# Editing a minibinder against a DsbA family protein

Our target was a DsbA family protein from Actinomycetota.

Target sequence: MTVVEVFADITCPFAHAGLHRWCDARDRSGRSDIALKVRAWPLEIINGQALEGASVAHKVELLAEVFPALFVGFAPDAFPATTLPALALTNAAYRADIATGERVALALRDAVFIEGRDVADAQVLADVALAHGLGGYESVDERAVLADLEEGRSRGVVGSPHYFVGAAATFCPGLEIEHRHEDLDIHLAGERFREFLDACFAAPA

Starting minibinder: SDIDFDGKEFLKKFKKASPKEQLEMLRDLKRRIKNRDDAIEVIRSLTKALDDDDDGDGDELVREQLERFIIYLERKLEDGRKF

The predicted pose of the binder on its target:
């Protein structure tokens, strides 16, 4: 089993798009021997404050012009005050097995961006946990989240999403993000994305 | 299933829609899906429309977005989650 790692936060819309695109490409390639391990990158701790719902909403508007299906349900009013419990559930899912970890990582992001649900809500987390065989999940163990943060810092993670393929690192592959005056400009970088995928899928088992 | 959905007609309109209109079309479709049977019918009809689309217009982004919506519905069905 070859493992590609990505450090990401749940409320990061770039990670939502990137994880889905990666998983779709892996599935289309038939490379079931390659897994994605989604590590916690809690932006609220790194930034010293929660993400602003309005800032995320603006990014979603731009991304929805490229990926409308991935952002159909985003609800700024349900924007979570914290992602730490959801990141902890993701860690718990990966401890069960890597396939469960992948599915929970995607499901929590779908909850935010497709379903418009608040992933800080204990009932939302309980629903996701139950749907993925984690119904005995009784507590949030944030120690694993903090361990991921500490490892990401030591490895030079610069943001969400930040991928590692072995020792090689790539930040936010397949999207060109340009700061223009007081705005962002987002473009598809299809060749860069393909090159990234080729590196992921060329790695020996 | 009570949903009145024609995947071929939806695809035709979706191809002509702006990105903002595409988003609204998908939002409306999501709201109309009330249960598992609705989701199954949307998946069936839209998949057939995509498979039958030999027009060769080459809009890979359109196809990709509708396939992602189908995948979303399929995963929701697999998870046993309420609609």
């Amino acid at each position: 089993m070859t493992v590609v790692e990505v450090f990401a936060d749940i409320t990061c819309p770039f990670a939502h798009a990137g994880l889905h695109r990666w998983c779709d490409a892996r599935d289309r390639s038939g490379r079931s021997d390659i897994a994605l391990k989604v590590r916690a990158w809690p932006l609220e701790i790194i930034n010293g404050q929660a993400l602003e719902g309005a800032s995320v909403a603006h990014k979603v508007e731009l991304l929805a012009e490229v990926f409308p299906a991935l952002f159909v349900g985003f609800a700024p009013d349900a924007f979570p005050a914290t992602t730490l419990p959801a990141l902890a559930l993701t860690n718990a899912a990966y401890r069960a097995d890597i396939a469960t970890g992948e599915r929970v990582a995607l499901a929590l992001r779908d909850a935010v961006f497709i379903e418009g649900r608040d992933v800080a809500d204990a009932q939302v987390l309980a629903d996701v946990a139950l749907a993925h065989g984690l119904g005995g999940y009784e507590s949030v163990d944030e120690r694993a989240v903090l361990a991921d943060l500490e490892e990401g810092r030591s490895r030079g993670v610069v943001g969400s999403p930040h991928y590692f393929v072995g020792a090689a690192a790539t930040f936010c592959p397949g999207l060109e993000i340009e700061h223009r005056h007081e705005d962002l400009d987002i473009h598809l970088a299809g060749e860069r994305f393909r090159e990234f995928l080729d590196a992921c899928f060329a790695a020996p088992a | 299933s009570d949903i009145d959905f024609d995947g071929k007609e939806f695809l035709k309109k979706f191809k002509k829609a702006s990105p903002k209109e595409q988003l609204e079309m998908l939002r409306d479709l999501k709201r109309r899906i009330k249960n598992r049977d609705d989701a199954i019918e949307v998946i069936r009809s839209l998949t057939k429309a995509l498979d039958d689309d030999d027009d060769g217009d080459g809009d890979e982004l359109v196809r990709e977005q509708l396939e992602r919506f189908i995948i979303y519905l399929e995963r929701k069905l697999e998870d046993g989650r309420k609609f």

Nothing here was measured: every structure and every effect on binding is a computed prediction.

## R27H

We began in the binder's second helix, where R27 rested against target V72 and hydrogen-bonded to its backbone. Our calculations indicated that R27H strongly disfavored complex formation. Histidine still touched V72, but the hydrogen bond was gone. The shorter, stiffer side chain probably fitted this spot less well, and we kept the starting design.

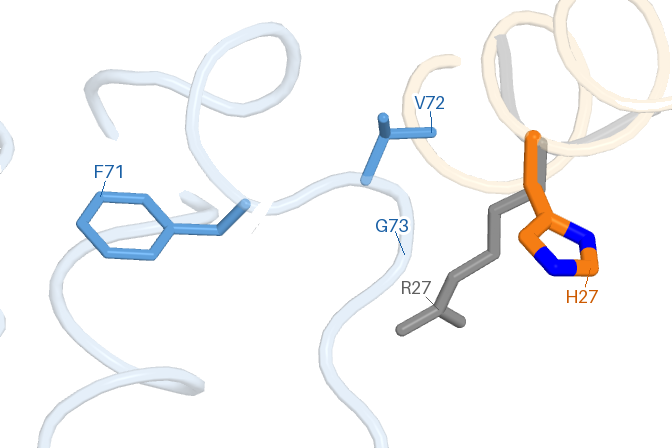
R27H beside target F71, V72 and G73, with the old side chain gray, the new one orange and the target's residues blue. In every panel, a dashed line is a polar contact in that particular model; the text goes by what most predictions agree on, which may be fewer bonds.

## I71V+R75Y

This round changed two residues in the binder's fourth helix. I71 grazed target D24, while R75 lay in light contact with target H20, D24, D27, R103 and L106. The I71V+R75Y variant would presumably bind far more weakly than the best design so far. No reliable pose emerged, so we had no new contacts to inspect. Removing a positive charge near the target's aspartates may have hurt, but we could not separate the edits, and kept neither.

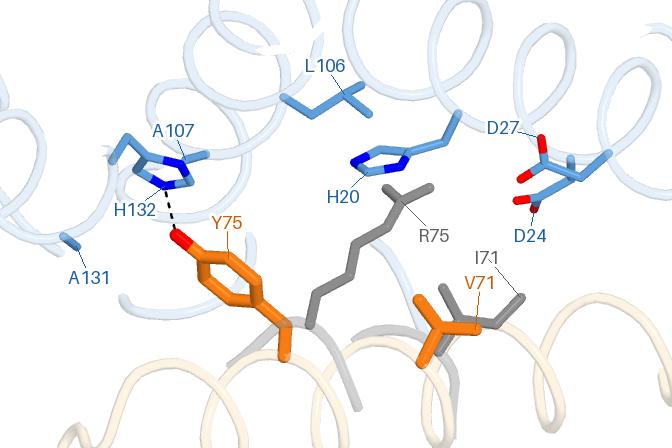
I71V+R75Y near target H20, D24, D27 and L106.

## R68Y

Binder R68, also in the fourth helix, had mixed company: it formed a salt bridge with target D24 and touched L70, but sat near the target's positive R21. The R68Y form was predicted to grip the target more tightly. Tyrosine lay against R21, D24 and L70, and binder E67 gained a salt bridge to target R28. A neutral side chain likely relieved the repulsion while still covering the surface. We carried R68Y forward.

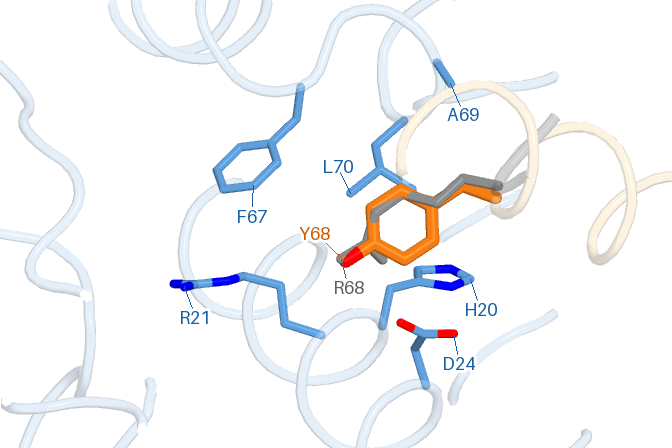
R68Y among target R21, D24 and L70.

## E64G

One turn back along that helix, binder E64 sat close to the like charge of target D24. With E64G, binding was expected to decrease relative to the best design so far. Glycine made no lasting contact, though binder R75 gained a salt bridge to target D110. Glycine tends to destabilize helices, which may have outweighed any relief from repulsion. E64 stayed.

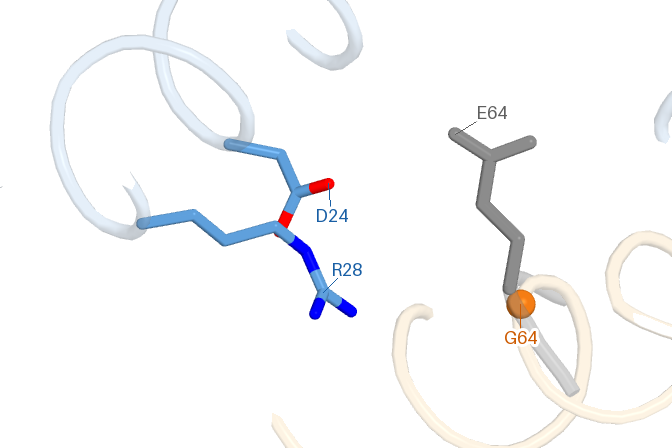
E64G near target D24 and R28.

## E74L

Next came E74, a fourth-helix binder residue with no persistent partner on the target. In the models, the E74L variant engaged the target less strongly than the best design so far. Leucine found no partner either, so the contacts did not explain the loss. We kept the glutamate.

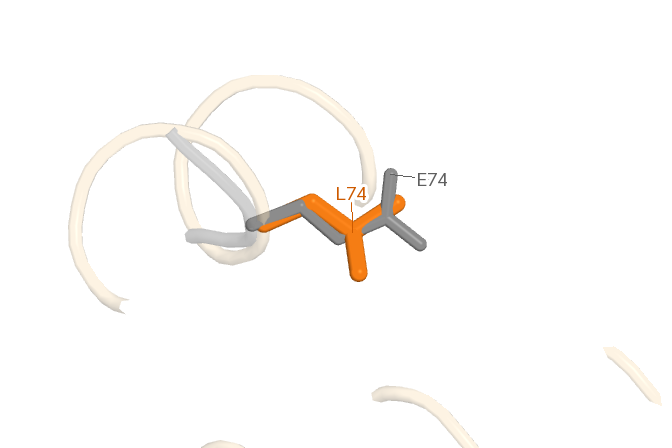
E74L, with no target residue close enough to be drawn.

## R27L

We returned to binder R27, still touching target V72 and bonded to its backbone. Under R27L, the predicted affinity moved downward. Leucine kept the V72 contact without the hydrogen bond, while binder K30 gained a bond to the backbone of target I114. The drop was smaller than with histidine, but again suggested that arginine's long, polar side chain suited this position. R27 remained.

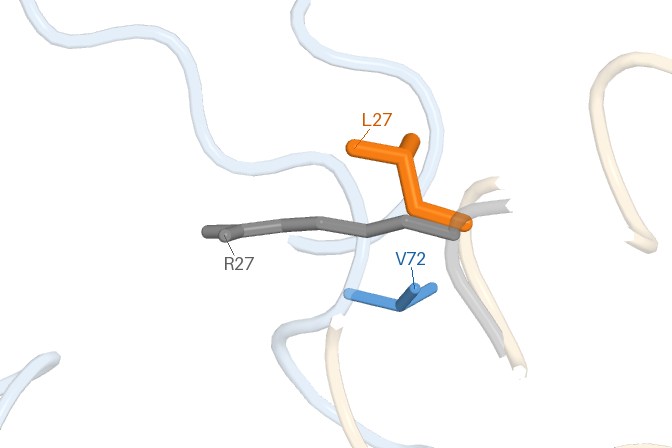
R27L beside target V72.

## Q65L

Binder Q65, in the fourth helix, lay against target F67, P68 and A69 and hydrogen-bonded to the A69 backbone. Our calculations indicated that Q65L strongly disfavored complex formation. Leucine retained F67 and P68 but lost A69 and the bond, and small packing gains nearby did not compensate. Perhaps a branched side chain fitted poorly where slender glutamine had reached the backbone. We dropped the edit.

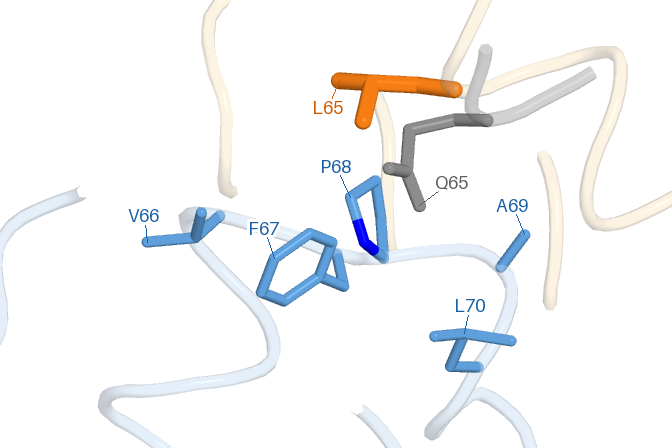
Q65L against target F67, P68 and A69.

## F69L

Binder F69, a turn further along, only brushed target A69. The F69L variant would presumably bind about as well as the best design so far. Leucine brushed the same residue, suggesting that so light a contact did not need an aromatic ring. With nothing gained, F69 stayed.

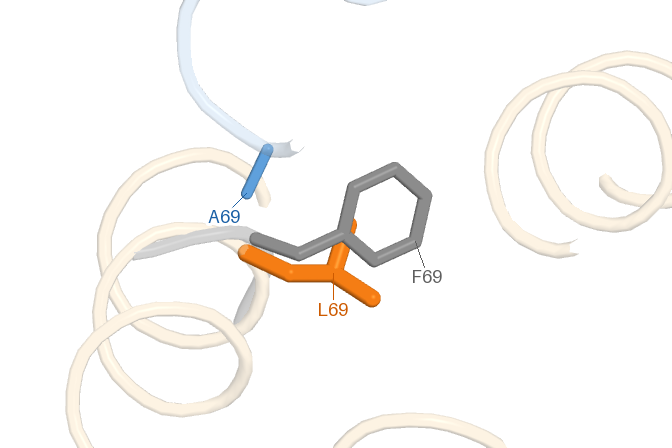
F69L near target A69.

## L23W+E67Q

In the binder's second helix, L23 touched target P68 and V72. In the fourth, E67 formed a salt bridge with target R28 but lay near the negative D24. The L23W+E67Q form was predicted to grip the target more tightly.

Tryptophan spread across target E61, A64, P68, F71 and V72 and hydrogen-bonded to the F71 backbone. Q67 merely skimmed R28, having shed both the salt bridge and the repulsion. The broad ring was a plausible source of the gain, though the edits came together and we kept both. Notice that binder R27 lost its bond to target V72 here, so that bond was not indispensable.

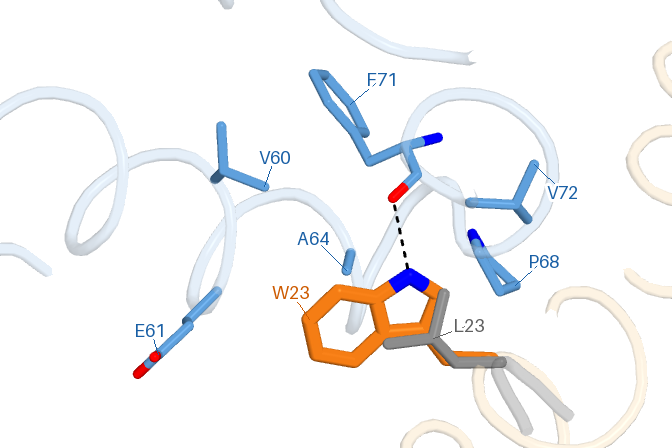
L23W against target E61, A64, P68, F71 and V72.

## Q22W+R27F+L61M+R75K

This round edited both contacting helices. Binder Q22 touched target P68, R27 touched V72, and L61 touched L188, while R75 lay on L106 and paired with D110. With Q22W+R27F+L61M+R75K, binding was expected to fall far below that of the best design so far.

The new aromatics simply kept the old partners, M61 shifted to target V66, and K75 held D110 but lost L106. Binder W23 also slipped off target E61 and A64, and binder L26 off P68. Extra bulk may have unseated the second helix, but no single edit could be blamed. We kept none.

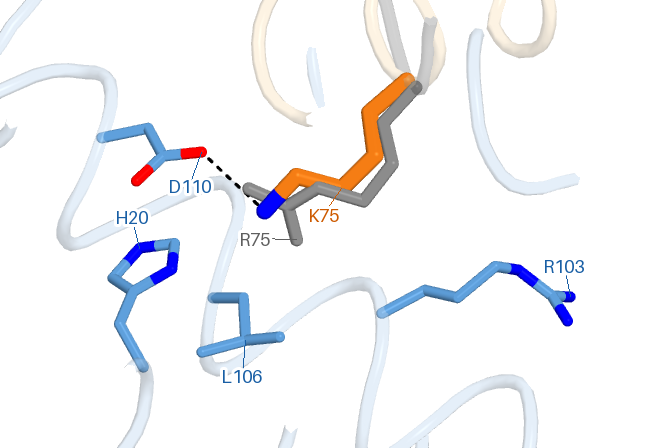
R75K near target L106 and D110.

## W23E+Y68I

Binder W23 covered its patch from target E61 to V72, and binder Y68 rested on target D24 and L70. In the models, W23E+Y68I engaged the target far less strongly than the best design so far. Glutamate touched only P68, isoleucine only L70, and binder Q65 lost hold of target A69. New polar contacts elsewhere did not make up for it. An acid seemed ill suited to a largely nonpolar patch edged by target E61, although Y68I may have contributed. Both edits were discarded.

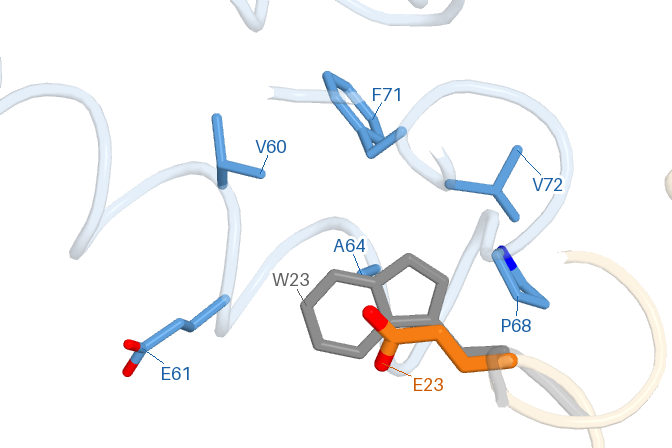
W23E beside target E61, A64, P68, F71 and V72.

## Q22R+D54E+Y68T+I71N

Here binder Q22 touched target P68, and D54, in a binder loop, had no regular partner. Binder Y68 lay on target D24 and L70, and I71 grazed D24. Under Q22R+D54E+Y68T+I71N, the predicted affinity moved upward.

R22 only skimmed P68 and E54 stayed clear, but T68 settled on target A69 and L70, and N71 hydrogen-bonded to D24. Binder W23 extended to target V60, Q65 moved its backbone bond from target A69 to V66, and E64 no longer crowded D24. The smaller threonine may have let the helix reseat, though we could credit only the combination. The whole set went forward.

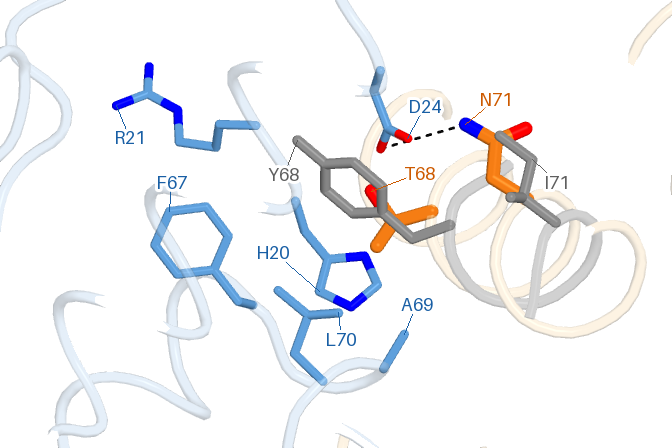
Y68T+I71N near target D24, A69 and L70.

## Q65M

Binder Q65 now touched target P68 and bonded to the V66 backbone. Our calculations indicated that Q65M was roughly neutral toward complex formation. Methionine lay against V66 and P68 without a hydrogen bond. Its unbranched shape may have fitted where leucine had not, although the surrounding design had also changed since then. We kept Q65.

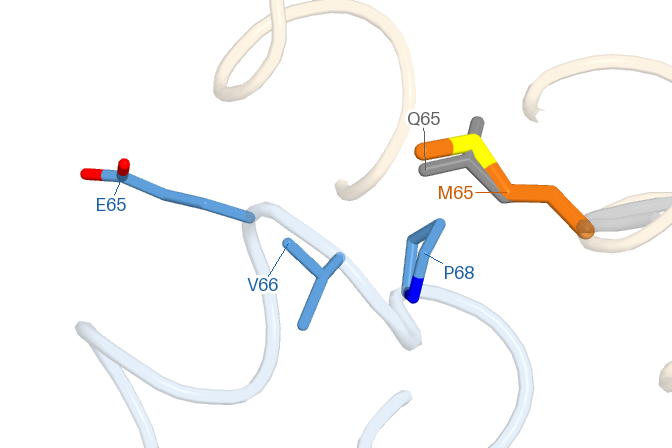
Q65M beside target V66 and P68.

## R81L

In the binder's tail, R81 rested on target A107 and H132 and formed a salt bridge with D110. The R81L variant would presumably bind on par with the best design so far. Leucine moved to target D127 and A131. Binder R75 traded target D24 for D110, and binder N71 lost D24 as well. R75 taking over that salt bridge may have cushioned the change. R81 stayed.

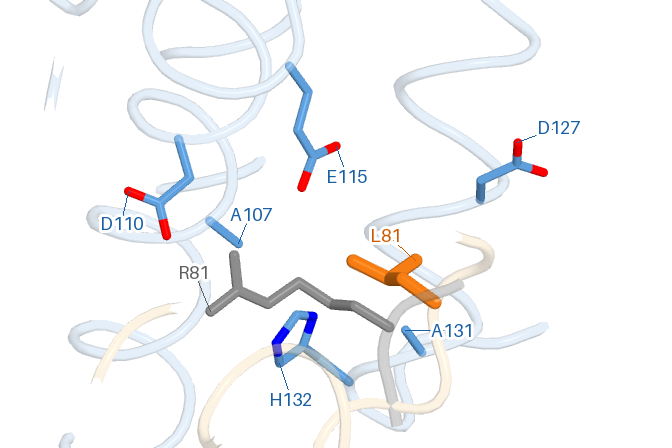
R81L near target A107, D110, D127, A131 and H132.

## N71T

Binder N71 lay against target D24 and hydrogen-bonded to it. The N71T form was predicted to grip the target about as tightly as the best design so far. Threonine hardly reached D24, while binder R75 gained a hydrogen bond to target H20. Either that compensated, or the asparagine's bond was worth little. We retained N71.

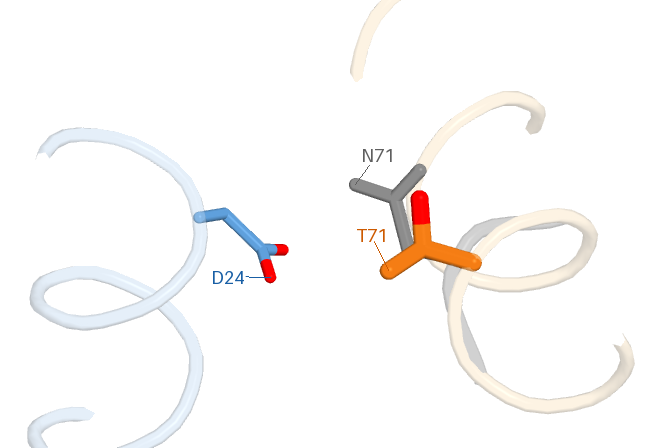
N71T near target D24.

## W23F

Binder W23 now spanned target V60, E61, A64, P68, F71 and V72, with its bond to the F71 backbone. With W23F, binding was expected to stay about level. Phenylalanine kept A64, P68, F71 and V72 but gave up the rest, and binder K82 lost a salt bridge to target D127. Covering the middle of the patch apparently mattered more than the hydrogen bond. W23 remained.

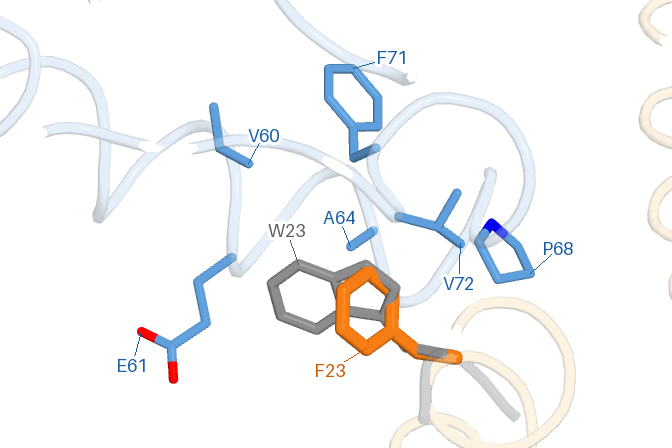
W23F against target A64, P68, F71 and V72.

## W23R+K30F+I40K+G58E

Binder W23 held that same patch, and K30, further along its helix, touched target V72 and I114. Binder I40, in the third helix, and G58, in a loop, had no lasting contacts. In the models, W23R+K30F+I40K+G58E engaged the target about as strongly as the best design so far.

R23 lay across target A64, P68 and F71, kept the backbone bond and formed a salt bridge with E61. F30 added target E115, while K40 and E58 stayed clear. Arginine's long stem and positive tip seemed able to stand in for the ring, at least in this company. We adopted none of these edits.

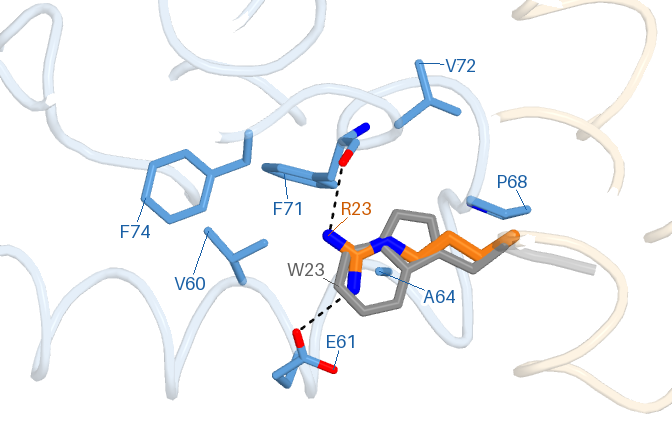
W23R against target E61, A64, P68 and F71.

## L61I+D79R

At opposite ends of the binder's fourth helix, L61 grazed target V66 and L188, while D79 formed a salt bridge with target R103 and a hydrogen bond with H132. Under L61I+D79R, the predicted affinity hardly moved. I61 made no lasting contact, and R79 still touched R103 and H132 despite facing a like charge. Binder R75 again switched from target D24 to D110, and N71 let go of D24. The charged contacts here seemed able to rearrange at little cost. We kept neither edit.

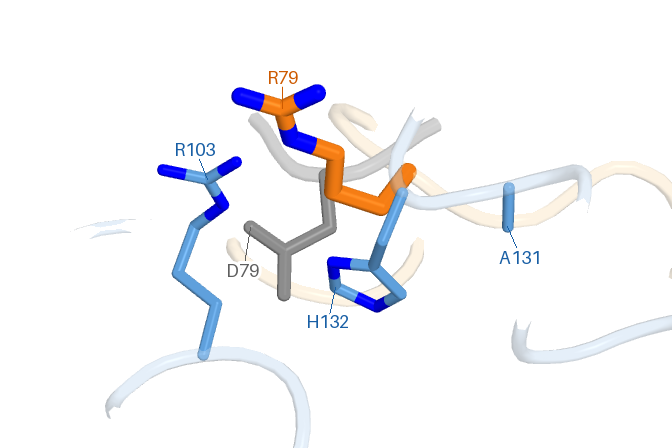
D79R near target R103 and H132.

## What the predictions favor

The best design overall came from the Q22R+D54E+Y68T+I71N round and also carried L23W+E67Q. Its modelled interface was confident, and it was predicted to bind far better than the start.

Final sequence: SDIDFDGKEFLKKFKKASPKERWEMLRDLKRRIKNRDDAIEVIRSLTKALDDDEDGDGDELVREQLQTFINYLERKLEDGRKF

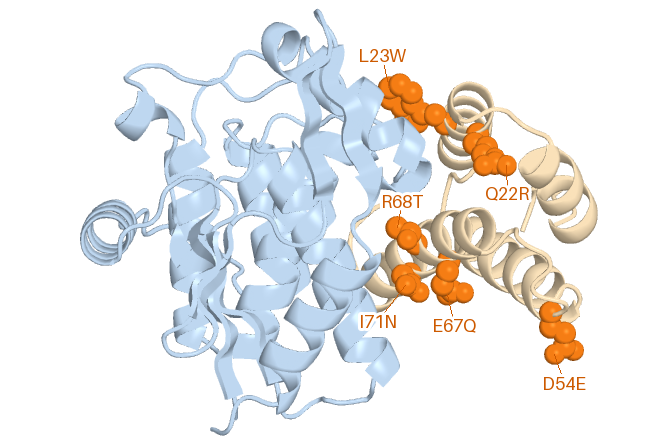
The final complex, with the target pale blue, the binder pale orange and side chains that differ from the start as orange spheres.

So what did this target want? The predictions favored two binder helices flanking the target's stretch from A64 to V72. On the second helix, they favored a large side chain at binder position 23, covering target A64, P68 and F71. Tryptophan and phenylalanine served, as did arginine within a combination. Binder L26, R27 and K30 extended that surface toward target I114, with arginine preferred at 27.

On the fourth helix, they favored unbranched glutamine or methionine at 65 against target P68, and neutral tyrosine or threonine at 68 against target L70. Binder Y72 and K76 engaged target E115, while R75 paired with target D24 and D27, though these residues were never edited alone. Positions 69, 71 and 81 tolerated the swaps tried singly, and 79 accepted a charge reversal in a pair.

The predictions argued against histidine or leucine at 27, glycine at 64, and leucine at 65 or 74. An acid at 23, isoleucine at 68 and replacements for R75 also deserved caution, though each appeared only alongside other edits.